The target is an SRPBCC domain-containing protein from Bacteroidota.

Target sequence: MLFEFLSTPSGLSEWFCDDVNIRNGIYTFIWDGQLQQARLLKTIDDHLVRFQWVDKTDGSYFEFRIQRDDLTNDISLIVTDFADTASERESSKLLWQSQVEKLMHIIGSIF

Starting nanobody (VHH), numbered sequentially along the chain: DVQLVESGGGLVQPGGSLRLSCAASESIIRNNDMAWYRQGPGEQRELVAVITLLLTPFYADSVKGRFTISRDNAKNMVYLLMSNLRPEDTAVYYCNRVRGSPWGQGTQVTVSS

Structure prediction before any mutation:
């Protein structure tokens, strides 16, 4: 199920991070032994998970949203992220393009 | 012990070309999307190009059409072919996996007349 890849430690570690631990609504993501923490802001089962990096205080967040076409059963993933500068926005876009491709490849091989 | 070794930088005139190389461990190269970043003087490091495990390239708008990223998994290498270089391409160039945190020393590219 796609939602589990967006919300659970085992799912997220397949595509997004090396490892992740959850305590009290805080996700501690690990890349190359470096930690980055995000607060879970909102979940809607099978639909949406929204995070805020704990070091961000400006109301920004990142979000994964699942969209289903009722006629075809096609599933799409919408990623929302915020960036302070044009350079950060470009880097973030490239990053998400590569990570989402990895996720969709994993999902396509299962389904 | 994971090492990222960038090479191929140098001093070049505007319009010139350079080919950067990145050697990394087999486990890093074979398991990850790989990227080139650059950092100019006093600037933040920025992502320039990505090559996925599926060999799909993505480029920043500032380098699209001029830079080509590639990978050779048999040799554990990632490359960045830079052509039609401009002074604003002057930076230290770094290779890493996407979201990787240990950085190599990088390779300096200087484009000046």
């Amino acid at each position: 199920m796609l939602f589990e890849f967006l919300s659970t430690p085992s799912g997220l570690s397949e595509w997004f991070c090396d490892d992740v631990n959850i305590r009290n609504g805080i996700y501690t993501f690990i890349w190359d032994g470096q930690l980055q923490q995000a607060r879970l802001l909102k979940t809607i089962d099978d639909h949406l998970v929204r995070f805020q990096w704990v070091d961000k205080t400006d109301g920004s967040y990142f979000e994964f949203r699942i969209q289903r076409d009722d006629l075809t059963n096609d599933i799409s993933l919408i990623v929302t992220d915020f960036a302070d500068t044009a350079s950060e926005r470009e880097s973030s876009k490239l990053l998400w393009q590569s990570q989402v491709e990895k996720l969709m490849h994993i999902i396509g091989s299962i389904f | 012990d994971v090492q990222l070794v960038e090479s191929g930088g140098g001093l070049v005139q505007p319009g010139g070309s350079l080919r950067l190389s990145c050697a990394a461990s087999e486990s890093i190269i074979r398991n990850n999307d790989m990227a080139w970043y650059r950092q100019g003087p006093g600037e933040q490091r920025e992502l320039v190009a990505v090559i996925t495990l599926l060999l799909t390239p993505f480029y920043a708008d500032s380098v699209k059409g001029r830079f080509t990223i590639s990978r050779d998994n048999a040799k554990n290498m990632v490359y960045l072919l830079m052509s039609n270089l401009r002074p604003e391409d002057t930076a230290v160039y770094y290779c890493n996996r996407v979201r990787g945190s240990p950085w190599g020393q990088g390779t300096q590219v200087t484009v000046s007349s």

All structures and binding effects described here are computed, not measured.

The first variant changes G to K at position 100, in the nanobody's CDR3, and computed binding goes down. The glycine only brushes the target's D32. A lysine might seem a good partner for that acid, but the variant has no reliably modelled complex. The loop may depend on glycine's small size or backbone freedom.

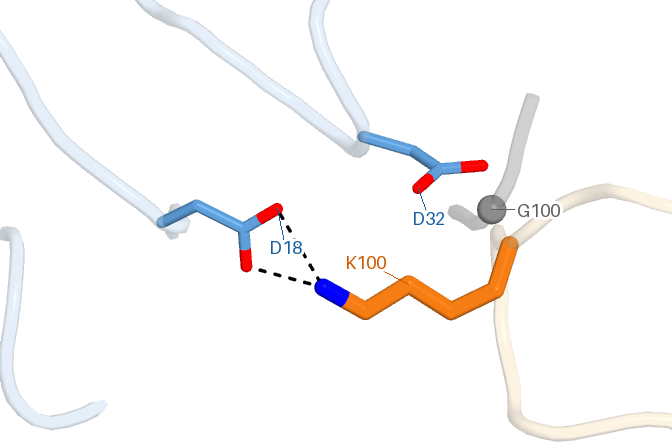
G to K at position 100 beside target D18 and D32, with the old side chain in gray, the new one in orange and target residues in blue. These views use one predicted model apiece and draw its polar contacts as dashes; a bond that most other predictions lack is treated as absent in the text.

Changing F to W at position 58, in CDR2, brings a large predicted loss. The phenylalanine rests against Q97 on a target helix, while the tryptophan variant cannot be placed with confidence. The larger double ring may be hard to fit against this surface.

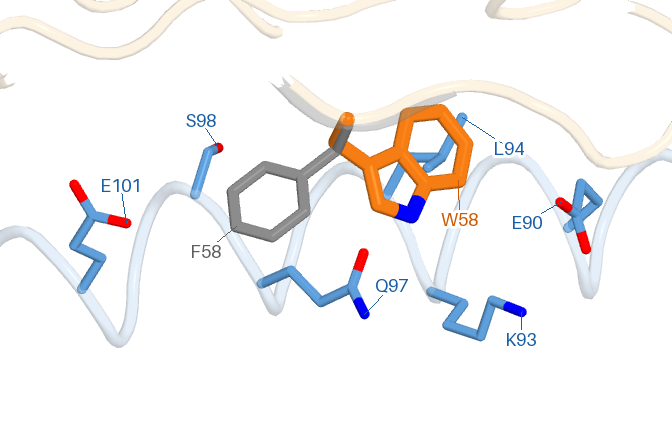
F to W at position 58, overlaid on the earlier design's pose, with target E90, K93, L94, Q97, S98 and E101.

Also in CDR2, L to D at position 54 is expected to hurt. The leucine lies against the target's E101 and H105, and with aspartate the binding geometry becomes uncertain. A plausible cause is that a nonpolar contact gives way to a negative charge next to the already negative E101.

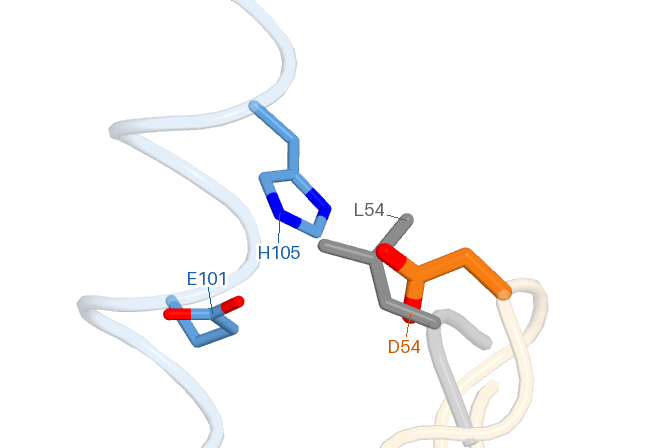
L to D at position 54, with target E101 and H105.

The next variant combines T to P at position 52, L to I at position 54 and R to I at position 99, and computed binding falls sharply. Binder T52 hydrogen-bonds to the target's E101, and L54 touches the same glutamate. In CDR3, R99 lies against target F16, W31 and L95 and hydrogen-bonds to Q99. Neither proline nor isoleucine can supply those side-chain hydrogen bonds, and no dependable complex emerges, though the blame cannot be assigned to one substitution.

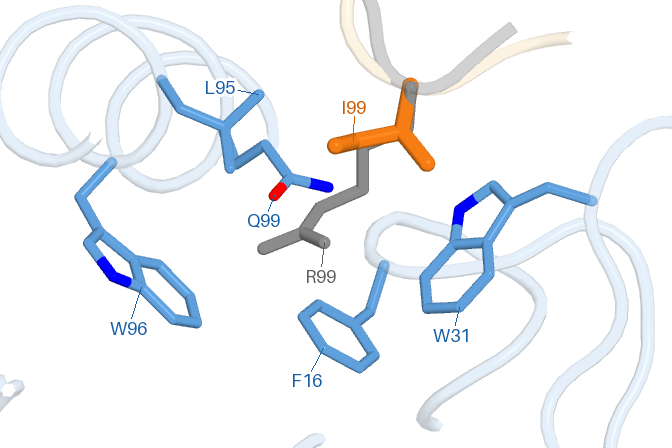
R to I at position 99, overlaid on the earlier design's pose, with target F16, W31, L95, W96 and Q99.

On its own, R to N at position 97 is predicted to be strongly deleterious. This CDR3 arginine forms salt bridges with the target's D18 and D32. Asparagine is shorter and uncharged, so losing that pairing probably explains why the variant finds no convincing placement.

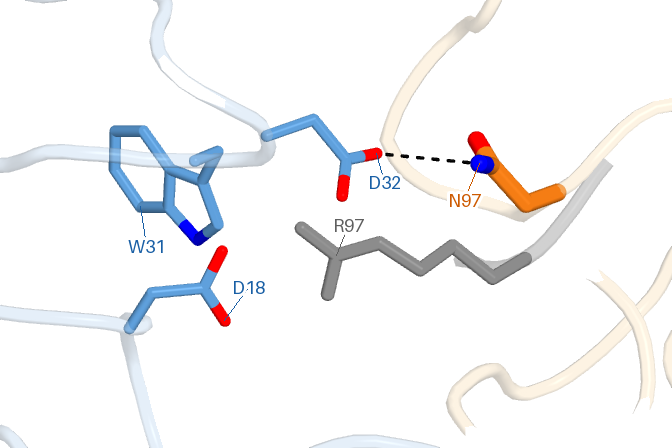
R to N at position 97, with target D18, W31 and D32.

Further along CDR3, S to Y at position 101 gives a large predicted gain. The serine hydrogen-bonds to the backbone of target W31 and touches Q34, while its own backbone bonds to D32. Tyrosine gives up the bond to W31 but keeps the one to D32, and it lies against W31, D32 and Q34. The broad ring seems to offer more through surface contact than the small hydroxyl did through its bond. This variant replaces the starting design as the current lead.

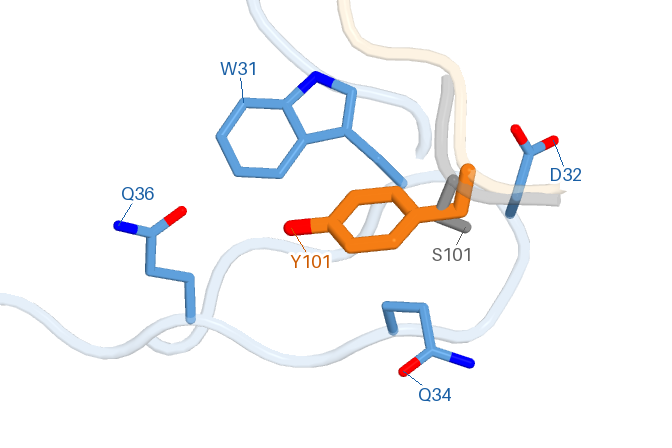
S to Y at position 101, with target W31, D32, Q34 and Q36.

With R to Q at position 97, R to H at position 99 and P to Y at position 102 together, computed binding goes down. The glutamine loses the salt bridges and only grazes target D32. The histidine still meets W31 and L95 but no longer reaches F16 or Q99, and the tyrosine touches D32 as the proline did. In CDR2, binder V50 and F58 gain contacts, while T52 and L54 come away from the target's E101. Removing both arginines is a likely cause, although this variant cannot separate the effects.

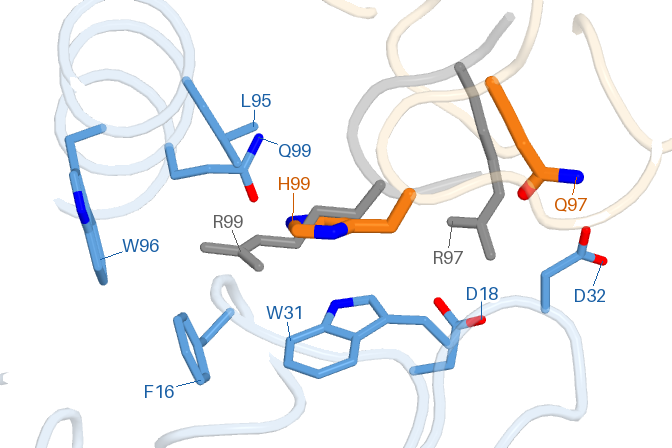
R to H at position 99 and R to Q at position 97, with target F16, D18, W31, D32, L95, W96 and Q99.

Substituting F to R at position 58 is expected to hurt badly. In the current lead, the phenylalanine touches target Q97 and S98. Arginine keeps the Q97 contact and adds a salt bridge to E101, and small contacts appear elsewhere. However, binder T52 and L54 lose their hold on E101, including the threonine's hydrogen bond. In this setting, the new bridge may come at the expense of the glutamate's existing partners.

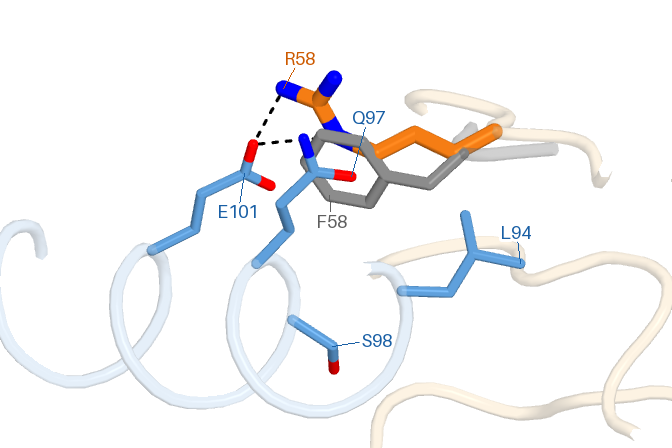
F to R at position 58, with target L94, Q97, S98 and E101.

A large predicted loss follows from G to H at position 100. The histidine makes a hydrogen bond and closer contact with target D32, but its neighbors suffer. Binder R99 loses its bond to target Q99, Y101 leaves W31, and P102 leaves D32. Making room for a side chain here appears to disturb the surrounding loop.

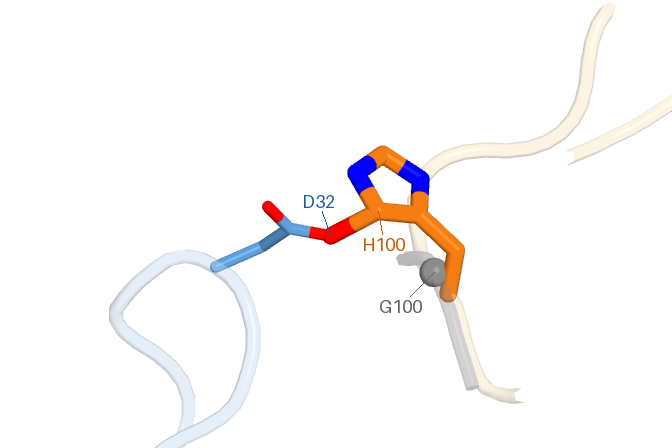
G to H at position 100, with target D32.

Combining Y to I at position 59, V to I at position 98 and G to R at position 100 is predicted to be deleterious. Both isoleucines remain at the fringe of the interface, like the residues they replace. The new arginine forms salt bridges with target D18 and D32, but binder R97 loses its bridge to D18 and R99 loses contact with F16. Elsewhere, binder A60 shifts from target E90 to L94, which V50 now also touches. The added arginine may be competing with R97, though its effect is not isolated.

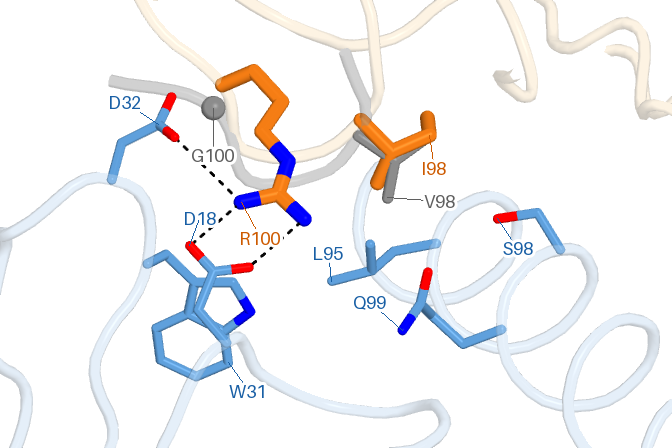
G to R at position 100 and V to I at position 98, with target D18, W31, D32, L95, S98 and Q99.

Computed binding drops steeply with G to P at position 100. The glycine's light touch on target D32 is little to lose, yet the complex can no longer be modelled reliably. Proline restricts the backbone, which fits the idea that this loop needs a shape glycine adopts easily.

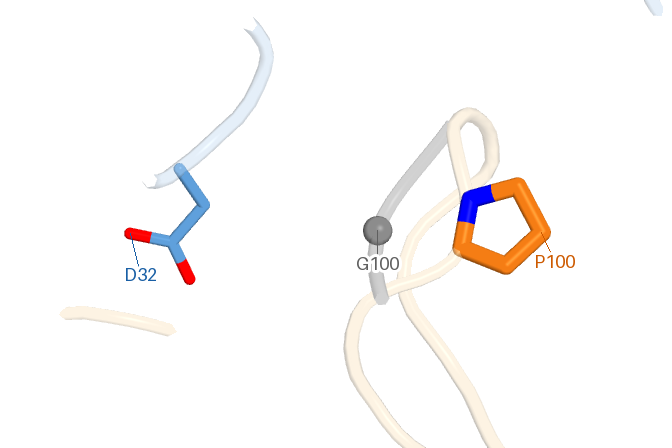
G to P at position 100, with target D32.

At the same site, G to E at position 100 is also strongly deleterious in the prediction, and it leaves no trustworthy geometry. Repulsion from target D32 could contribute. Since positive and neutral replacements fare poorly too, the loss of glycine itself is the more general explanation.

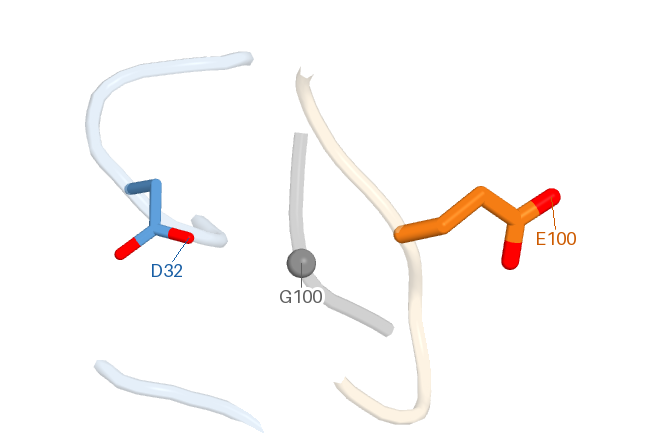
G to E at position 100, with target D32.

Changing R to F at position 99 produces a large predicted loss. An aromatic ring might seem suited to the target's F16, W31 and L95, but this variant has no well-defined placement. Arginine probably fits because its long chain can lie along those nonpolar residues while its tip hydrogen-bonds to target Q99.

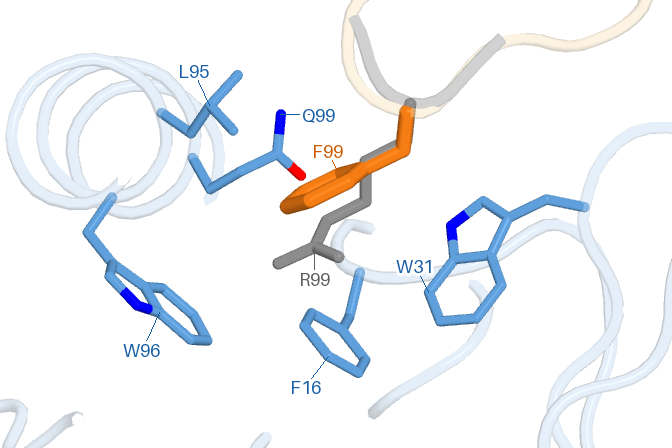
R to F at position 99, with target F16, W31, L95, W96 and Q99.

Trimming V to A at position 50, in CDR2, is expected to hurt a great deal. The valine only skims target L94 and S98, so its contacts do not explain why the modelled complex becomes unreliable. It may instead support neighboring binder residues.

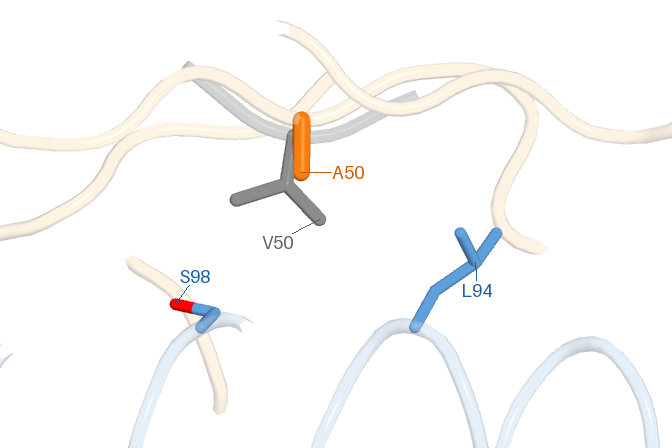
V to A at position 50, with target L94 and S98.

Another variant carries L to Y at position 54, F to W at position 58 and R to K at position 99, and computed binding goes far down. These positions normally meet target E101 and H105, Q97 and S98, and the patch around W31, respectively. No credible complex remains. The tryptophan already gave a large predicted loss alone in the starting design, so this says little about the tyrosine or lysine individually.

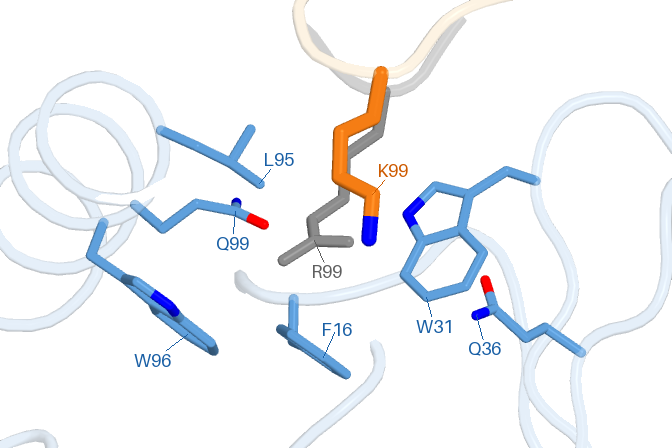
R to K at position 99, overlaid on the earlier design's pose, with target F16, W31, Q36, L95, W96 and Q99.

The single substitution R to L at position 99 is predicted to be highly deleterious, and the binder's placement is again uncertain. Leucine matches the nonpolar character of target F16, W31 and L95, but it lacks arginine's reach and cannot bond to Q99. As with phenylalanine, hydrophobicity alone seems insufficient.

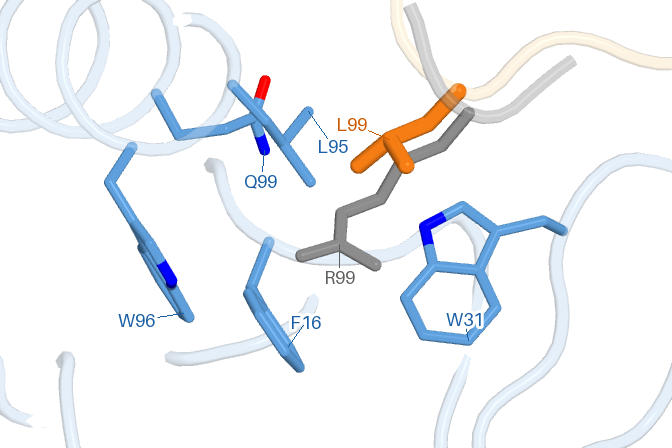
R to L at position 99, with target F16, W31, L95, W96 and Q99.

At the end of CDR3, P to K at position 102 is predicted to be beneficial. Proline touches target D32 but has no backbone NH to donate. Lysine keeps the contact and adds a backbone hydrogen bond to D32, with no salt bridge seen. Nearby, binder V98 settles against target Q99 and Y101 gains a hydrogen bond to Q36. The benefit may therefore owe more to the backbone than to the charge. The substitution joins Y101 in the current lead.

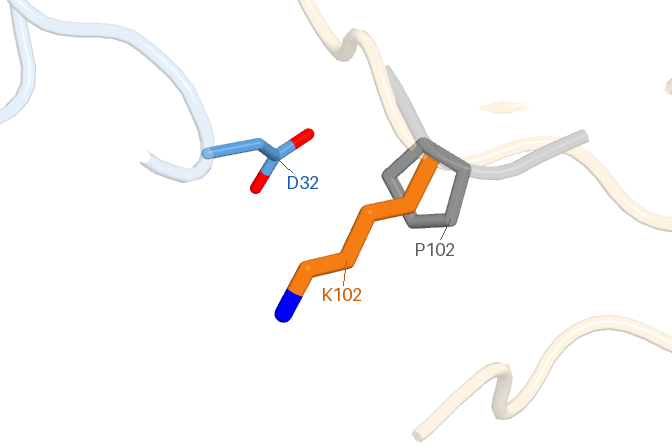
P to K at position 102, with target D32.

With P to L at position 57, F to R at position 58 and V to L at position 98, computed binding goes up. Position 57 makes no consistent target contact before or after. The arginine keeps the contact with target Q97 and adds a hydrogen bond to S98 and a salt bridge to E101. At position 98, leucine meets target L95, whereas valine met Q99. Binder R99 also gains contact with target W96, while D33 loses a hydrogen bond to S98.

Unlike in the earlier R58 variant, binder T52 and L54 stay on the target's E101. The accompanying substitutions or the inherited K102 may let the arginine fit without displacing them, but no single change can take the credit. All three substitutions are kept in the current lead.

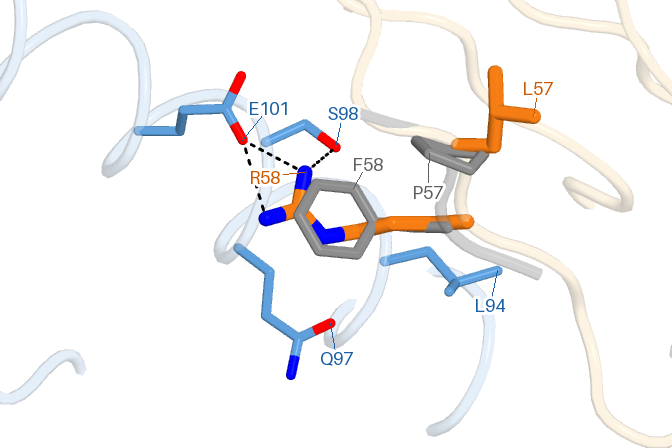
F to R at position 58 and P to L at position 57, with target L94, Q97, S98 and E101.

This last variant is the best overall, with a confidently modelled interface and a large predicted gain over the start. It differs from the starting nanobody at L57, R58, L98, Y101 and K102.

Final sequence: DVQLVESGGGLVQPGGSLRLSCAASESIIRNNDMAWYRQGPGEQRELVAVITLLLTLRYADSVKGRFTISRDNAKNMVYLLMSNLRPEDTAVYYCNRLRGYKWGQGTQVTVSS

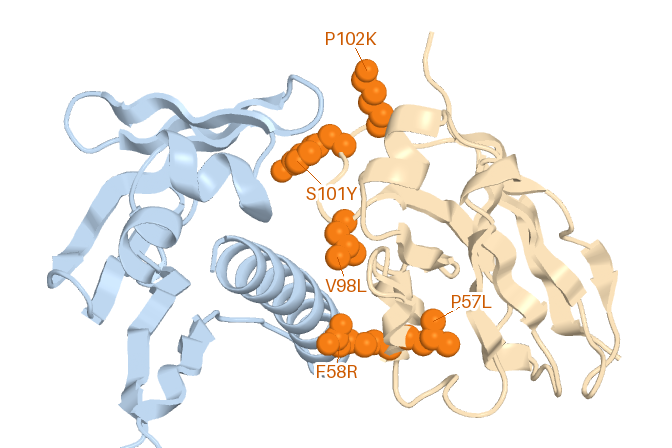
The whole final complex, with the target in pale blue, the binder in pale orange and the side chains that differ from the start as orange spheres.

For this target, the predictions favor a CDR3 with arginine at position 97 to pair with the target's D18 and D32, and arginine at 99 to lie along F16, W31, L95 and W96 while bonding to Q99. They favor glycine at 100, tyrosine at 101 against the target's W31, Q34 and Q36, and a residue at 102, such as lysine, whose backbone can bond to D32.

In CDR2, they favor surrounding the target's E101 with hydrogen bonds from T52 and T56 and nonpolar contact from L54, while keeping valine at 50. Arginine at 58 is favored only in the combination that includes L57, L98 and K102. Binder framework residues E46, L47 and D61 also hold target S87, S91, L94 and E90, although no variant tests them.

The predictions argue against replacing G100 or either original CDR3 arginine, shrinking V50, or placing an acid at 54 or tryptophan at 58. They also discourage adding a salt bridge or hydrogen bond that displaces the contacts around it.